Researcher: The target is a cupin from Helicobacter, with this sequence: MENFKSFPNAKTPSYFALKDFFEITQKHKEFLKNEGDANGETVRFCFHKSPNDSLHVMLIYHPYKKQIPEQIFLYTDSYYLVLNGKMSLINLKTKERVILDQKNSFLGKVERNIPYQMEILSESILFMEIRERNVQEKI

The starting minibinder is: NDEKKLRRLAEEFDSTDDIPDTPRSIKIRRKIVKVIMKLIKTPVNTKEFKKLLKKFEELLKELKQ

Modeller: All structures and outcomes here are computed predictions, with no experimental confirmation.

Researcher: The first design is Glu12→Asp/Ser15→Gly/Ile36→Arg/Met37→Ala. In the binder, Glu12 has no steady contact, Ser15 hydrogen-bonds to target Asn52 and the Pro51 backbone, Ile36 rests on target Ile72 and Leu74, and Met37 on target Pro115. If these mutations were made, would binding suffer?

Modeller: Yes, predicted binding would suffer greatly, so the starting design remains our reference. No reliable bound arrangement emerges. Putting a charged arginine against two hydrophobic side chains is a plausible cause, but the mutations cannot be separated.

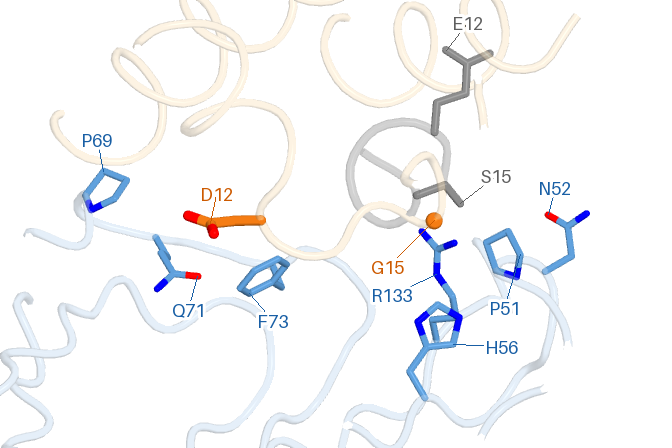
Ser15→Gly/Glu12→Asp near target Pro51, Asn52 and Phe73, with old side chains gray, new ones orange and target residues blue. These views use one predicted model apiece and draw its polar contacts as dashes; the text goes by what most predictions agree on, which may be fewer bonds.

Researcher: Binder Glu11 touches target Arg133, Pro20 meets target Lys11, Asp21 forms a salt bridge with target Lys66, and Ile40 lies against target Leu74 and Asn113. Gain, loss or no change from Glu11→Asp/Pro20→Val/Asp21→Val/Ile40→Met?

Modeller: Essentially no change is predicted, and the reference stays. Asp11 forms a salt bridge with target Arg133 and Met40 adds target Ile72, while Val20 loses contact and Val21 trades target Lys66 for Pro69. The gains and losses may cancel.

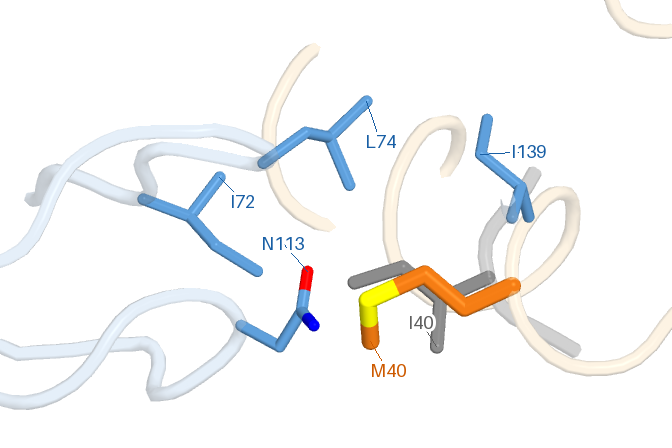
Ile40→Met beside target Ile72, Leu74 and Asn113.

Researcher: Binder Ala10, in the first helix, sits against target Leu74 and Tyr75. What is your best estimate: does Ala10→Phe strengthen, weaken or preserve binding?

Modeller: It weakens it sharply, by this estimate. The binder can no longer be placed with confidence, probably because the helix lies too close to the target here to admit a ring.

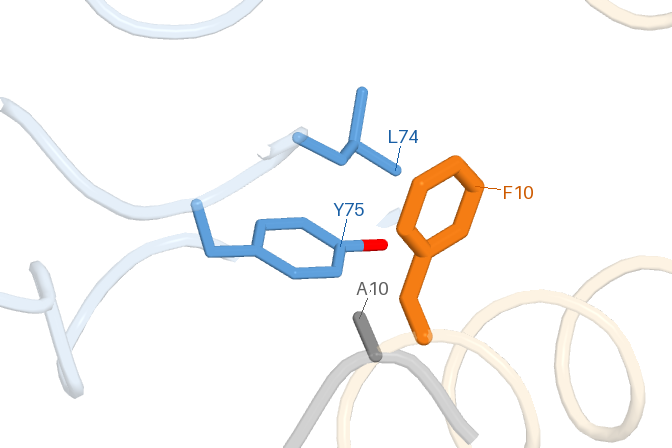
Ala10→Phe beside target Leu74 and Tyr75.

Researcher: Binder Arg30, in the second helix, forms a salt bridge with target Glu70. Does the Arg30→Tyr variant enhance binding?

Modeller: No, it reduces predicted binding. Tyrosine still touches the glutamate but cannot pair with its charge, which suggests that the salt bridge matters.

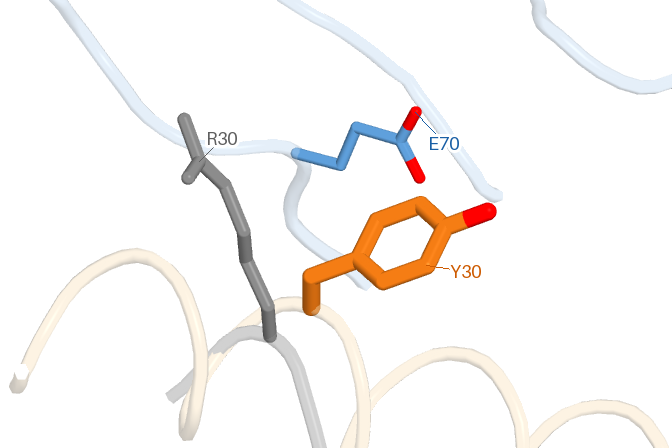
Arg30→Tyr beside target Glu70.

Researcher: Binder Arg7 touches target Tyr75, and Ala10 target Leu74 and Tyr75. Asp14 engages target Phe73, Thr76 and Arg133, and Asp21 pairs with target Lys66. How would you characterise the impact of Arg7→Trp/Ala10→Ser/Asp14→Asn/Asp21→Tyr on the bound state?

Modeller: The modelled bound state is stabilised, and this becomes the reference. Trp7 covers target Tyr75, Val135 and Gln136, and Tyr21 covers target Lys66, Ile68 and Pro69. Ser10 keeps alanine's contacts, while Asn14 retains only target Phe73. Broader aromatic packing may outweigh the lost salt bridges, though no mutation can take the credit alone.

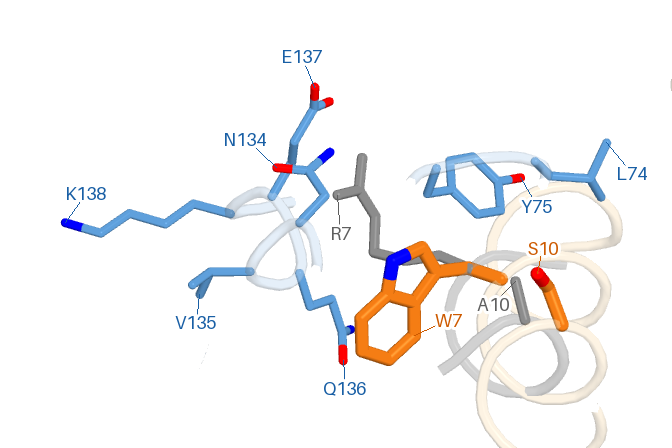
Arg7→Trp/Ala10→Ser near target Leu74, Tyr75, Val135 and Gln136.

Researcher: Binder Lys4 has no steady partner, Tyr21 has those new contacts, and Ile36 and Ile40 both meet target Leu74. Would binding suffer with Lys4→Arg/Tyr21→Phe/Ile36→Ser/Ile40→Pro?

Modeller: Yes, it is predicted to suffer. Ser36 and Pro40 keep the same neighbours and Phe21 adds target Gln67, while binder Pro20 leaves target Lys11. Serine offers less hydrophobic surface and proline can distort a helix, so either might contribute.

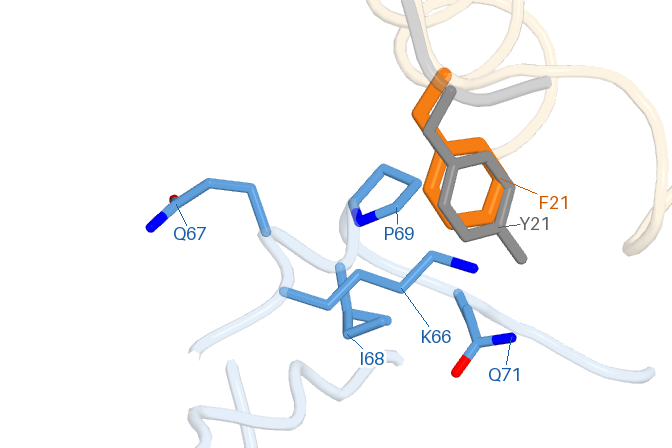
Tyr21→Phe near target Lys66, Gln67, Ile68 and Pro69.

Researcher: Binder Phe56, in the third helix, makes no lasting contact with the target. Gain, loss or no change from Phe56→Leu?

Modeller: A predicted gain, carried into the reference. Leucine makes no steady contact either, and binder Pro20 loses target Lys11, so the contacts do not explain it. The binder's own helices might settle differently.

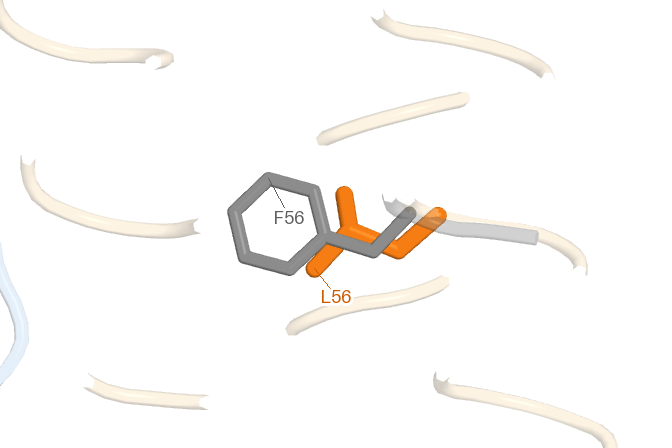
Phe56→Leu, with no target residue close enough to be drawn.

Researcher: Binder Leu6 leans on target Leu74. Do you estimate that Leu6→Gly strengthens, weakens or preserves binding?

Modeller: It weakens it greatly, by this estimate, leaving no dependable placement. Glycine removes the hydrophobic side chain and may also loosen the first helix.

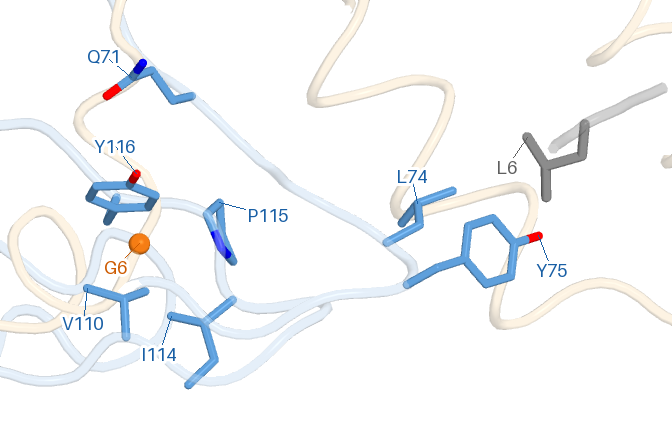
Leu6→Gly, laid onto the earlier design's pose, near target Leu74 and Tyr75.

Researcher: Binder Glu3, early in that helix, touches target Ile139. Does Glu3→Phe enhance binding?

Modeller: No, computed binding is reduced. The ring meets target Tyr75 instead, and other contacts disappear, including binder Ser15's hydrogen bond to target Arg133. Accommodating the ring may shift the binder.

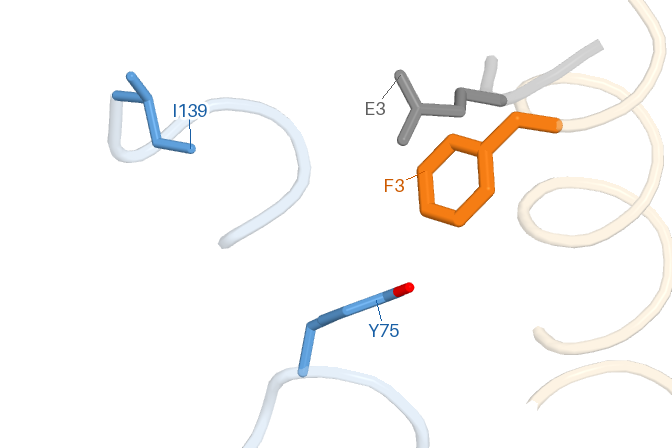
Glu3→Phe near target Tyr75 and Ile139.

Researcher: Binder Asn1 has no steady contact, Asn14 touches target Phe73, and Asp17 and Arg30 form salt bridges with target Arg44 and Glu70, respectively. How does Asn1→Lys/Asn14→Ser/Asp17→Tyr/Arg30→Gln affect the bound state?

Modeller: It is strongly destabilised in the prediction, with no trustworthy arrangement. Removing the charges behind those salt bridges could be responsible, but the individual effects are unresolved.

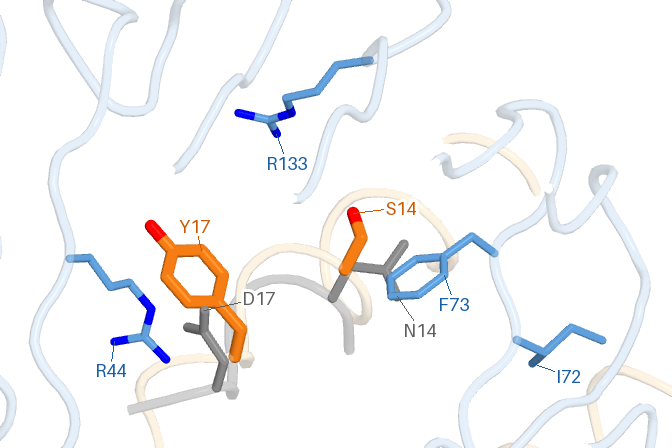
Asn14→Ser/Asp17→Tyr near target Arg44, Ile72, Phe73 and Arg133.

Researcher: Asn14→Asp alone restores the binder's original residue beside target Phe73. Would binding suffer?

Modeller: Yes, predicted binding would suffer. Asp14 touches target Phe73 without recovering its old salt bridge. Binder Trp7 loses target Asn134, and binder Ser15 its hydrogen bond to target Arg133. A neutral amide seems to suit this setting better than a charge.

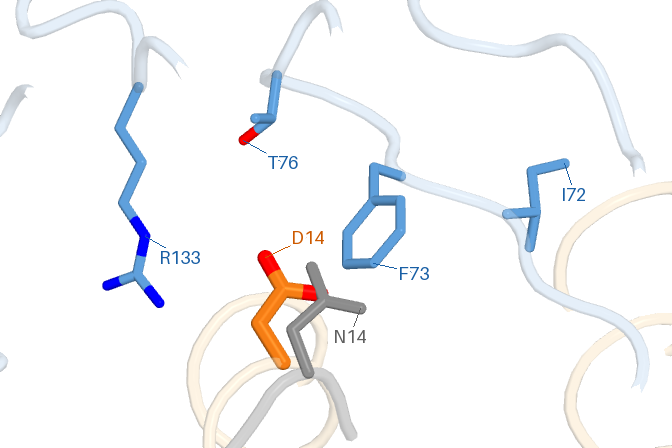
Asn14→Asp near target Ile72, Phe73, Thr76 and Arg133.

Researcher: Binder Ile26, in the second helix, rests against target Gln67 and Pro69. Gain, loss or no change from Ile26→Arg?

Modeller: A large predicted gain, making this the reference. Arg26 only grazes target Glu70, so its own contacts explain little. Elsewhere, binder Glu3 gains a hydrogen bond to target Tyr75 and binder Lys4 reaches target Ile139, while the losses include binder Asp17's salt bridge with target Arg44. Extra positive charge near the glutamate may favour a different seating of the binder.

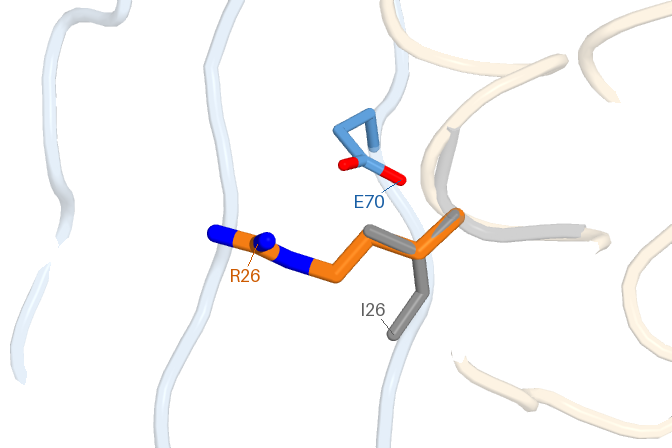
Ile26→Arg near target Glu70, with the old binder laid onto the new pose.

Researcher: Binder Lys4 now touches target Ile139, and Trp7 spans target Tyr75, Val135, Gln136 and Ile139. Ser10 and Ile40 both meet target Leu74. Does Lys4→Glu/Trp7→Arg/Ser10→Ala/Ile40→Met strengthen, weaken or preserve binding?

Modeller: It weakens it, by this estimate. Ala10 keeps its contact and Met40 adds target Tyr75, but Glu4 disengages and Arg7 retains only that tyrosine. Reduced packing against the target's C-terminal stretch is a plausible cause.

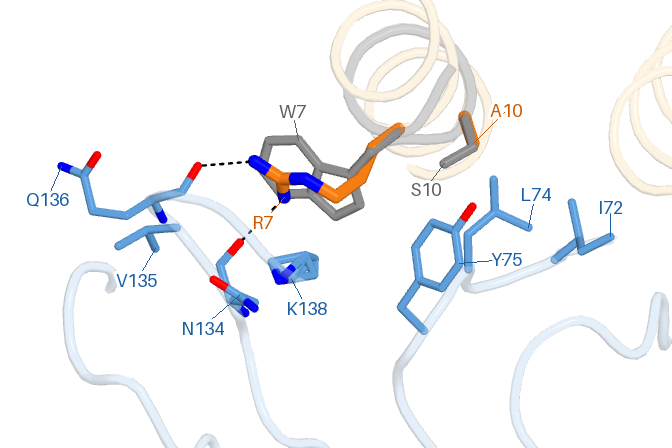
Trp7→Arg/Ser10→Ala near target Leu74, Tyr75, Val135 and Gln136.

Researcher: Binder Tyr21 lies on target Gln67 and Pro69 and hydrogen-bonds to target Glu70 and Gln117, which binder Arg30 also engages. Ser15 and Val44 lack steady contacts. Does Ser15→Gly/Tyr21→Asp/Arg30→Lys/Val44→Ala enhance binding?

Modeller: No, it reduces modelled binding. The Gly15 backbone hydrogen-bonds to target Lys11, but Asp21 and Lys30 merely brush target Gln67 and Glu70, respectively. Dismantling the polar network probably costs more than the new bond returns.

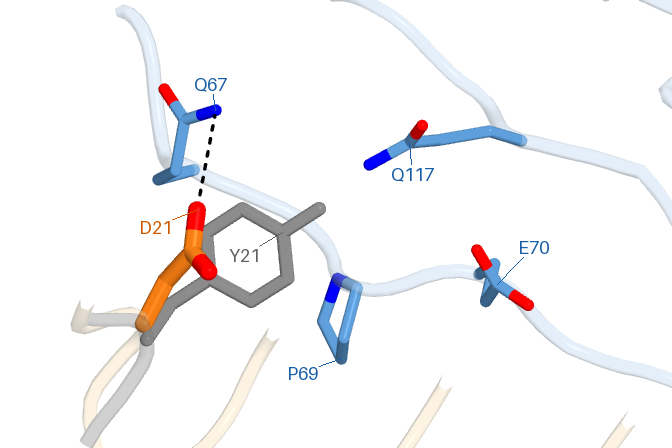
Tyr21→Asp near target Gln67, Pro69, Glu70 and Gln117.

Researcher: Binder Val33, in the second helix, sits against target Pro115. How would you characterise the bound state after Val33→His?

Modeller: It is predicted to be greatly destabilised. Histidine additionally touches target Glu70, Gln71 and Ile72, but binder Phe13 and Arg30 lose their packing against that glutamate, and binder Asp17 leaves target Pro69. The larger, more polar ring may push its neighbours out of place.

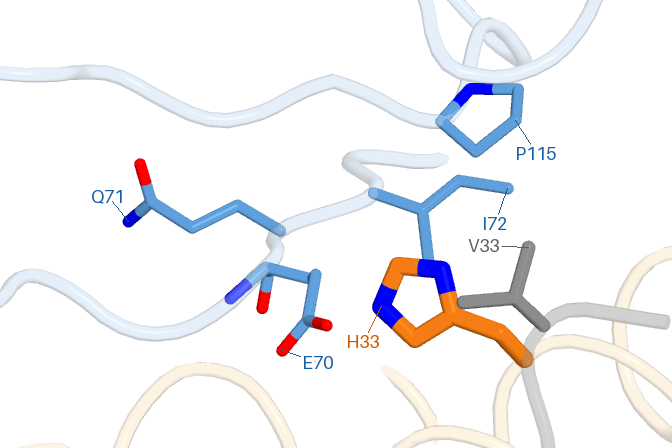
Val33→His among target Glu70, Gln71, Ile72 and Pro115.

Researcher: Binder Glu11 forms a salt bridge with target Arg133. If Glu11→Leu were made, would binding suffer?

Modeller: Yes, it is expected to suffer. Leucine hardly reaches the arginine, and the missing negative charge is the likely reason. That fits the earlier design containing Asp11, which formed the bridge and held steady.

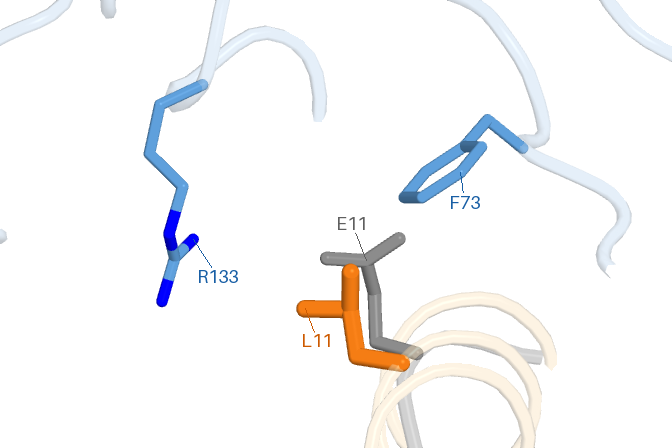
Glu11→Leu near target Phe73 and Arg133.

Researcher: Back at binder Lys4, against target Ile139: gain, loss or no change from Lys4→Glu alone?

Modeller: A predicted loss. Glu4 makes no steady contact, binder Glu3 lets go of target Tyr75 and Ile139, and binder Lys41 comes near the like charge of target Lys93. Lys4 may help seat the start of the helix.

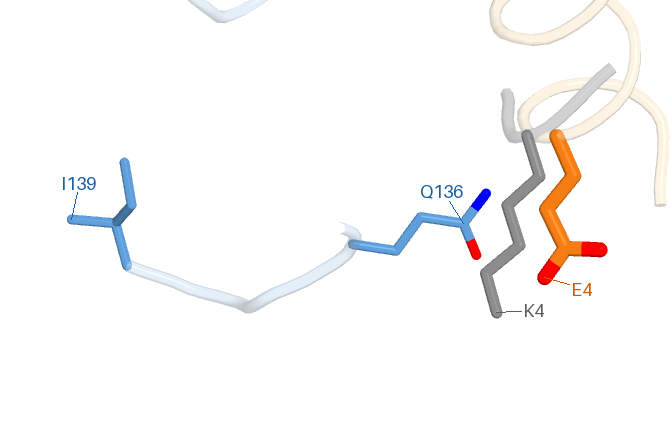
Lys4→Glu near target Gln136 and Ile139.

Researcher: Lys4→Gln replaces the same lysine, next to target Ile139, with a neutral residue. Does it strengthen, weaken or preserve binding?

Modeller: It weakens it, by this estimate. Gln4 also disengages, and binder Glu3 loses the same contacts. This suggests that lysine's reach or positive charge matters, beyond simply avoiding an acid here.

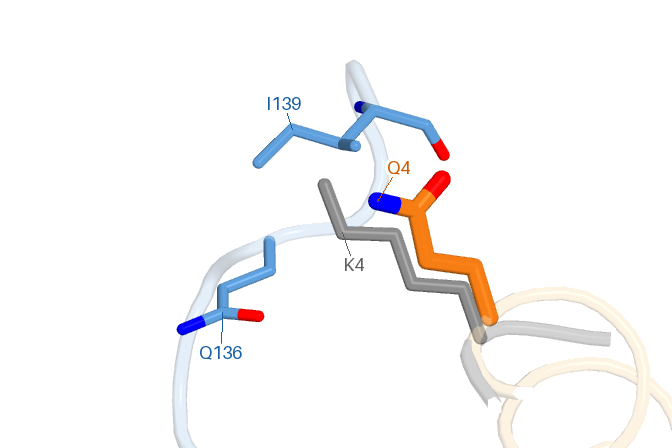
Lys4→Gln near target Gln136 and Ile139.

Researcher: Binder Asn14 touches target Phe73 and hydrogen-bonds to the backbone of target Ile72. Does Asn14→Val enhance binding?

Modeller: No, predicted binding is reduced. Valine keeps the ring contact, but its side chain cannot make the hydrogen bond, which probably contributes to the loss.

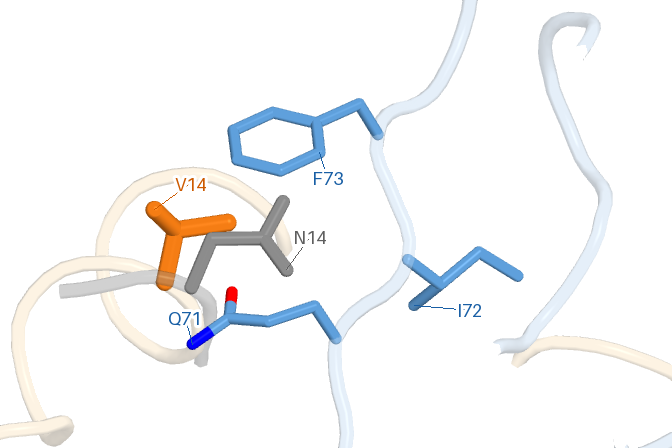
Asn14→Val near target Gln71, Ile72 and Phe73.

Researcher: Which design comes out best overall?

Modeller: The one carrying Arg7→Trp/Ala10→Ser/Asp14→Asn/Asp21→Tyr/Ile26→Arg/Phe56→Leu. It is predicted to bind far better than the start, with a confidently modelled interface. Its sequence is: NDEKKLWRLSEEFNSTDDIPYTPRSRKIRRKIVKVIMKLIKTPVNTKEFKKLLKKLEELLKELKQ

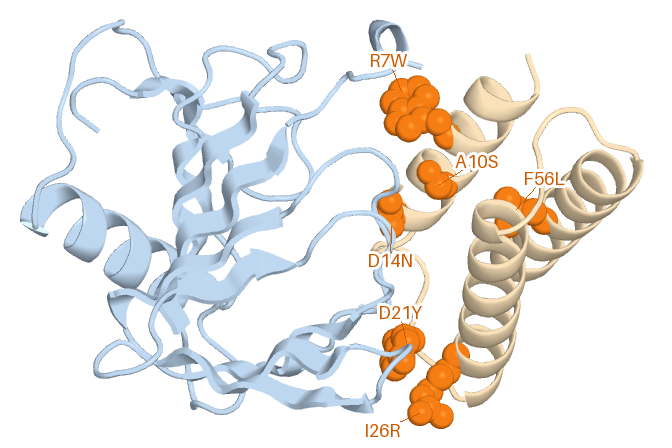
The whole final complex, with the target pale blue, the binder pale orange and side chains that differ from the start as orange spheres.

Researcher: What does this target want from a binder?

Modeller: The predictions favour hydrophobic cover over target Ile72, Leu74 and Pro115, supplied by binder Leu6, Val33, Ile36, Met37 and Ile40, with a small residue at binder position 10. Beside that patch, binder Trp7 spreads over target Tyr75 and the C-terminal stretch, where binder Glu3 and Lys4 also make contact.

They also favour matched polar partners: binder Tyr21 and Arg30 for target Glu70 and Gln117, an acid at binder position 11 for target Arg133, and binder Asn14 for the target backbone. Binder Arg26 and Leu56 help for reasons their direct contacts leave unclear, and the support for Trp7 and Tyr21 comes only from combined mutations.

On the binder, the predictions argue against bulky rings at positions 10 and 33, glycine at 6, and giving up the charged side chains at 3, 4, 11 and 30.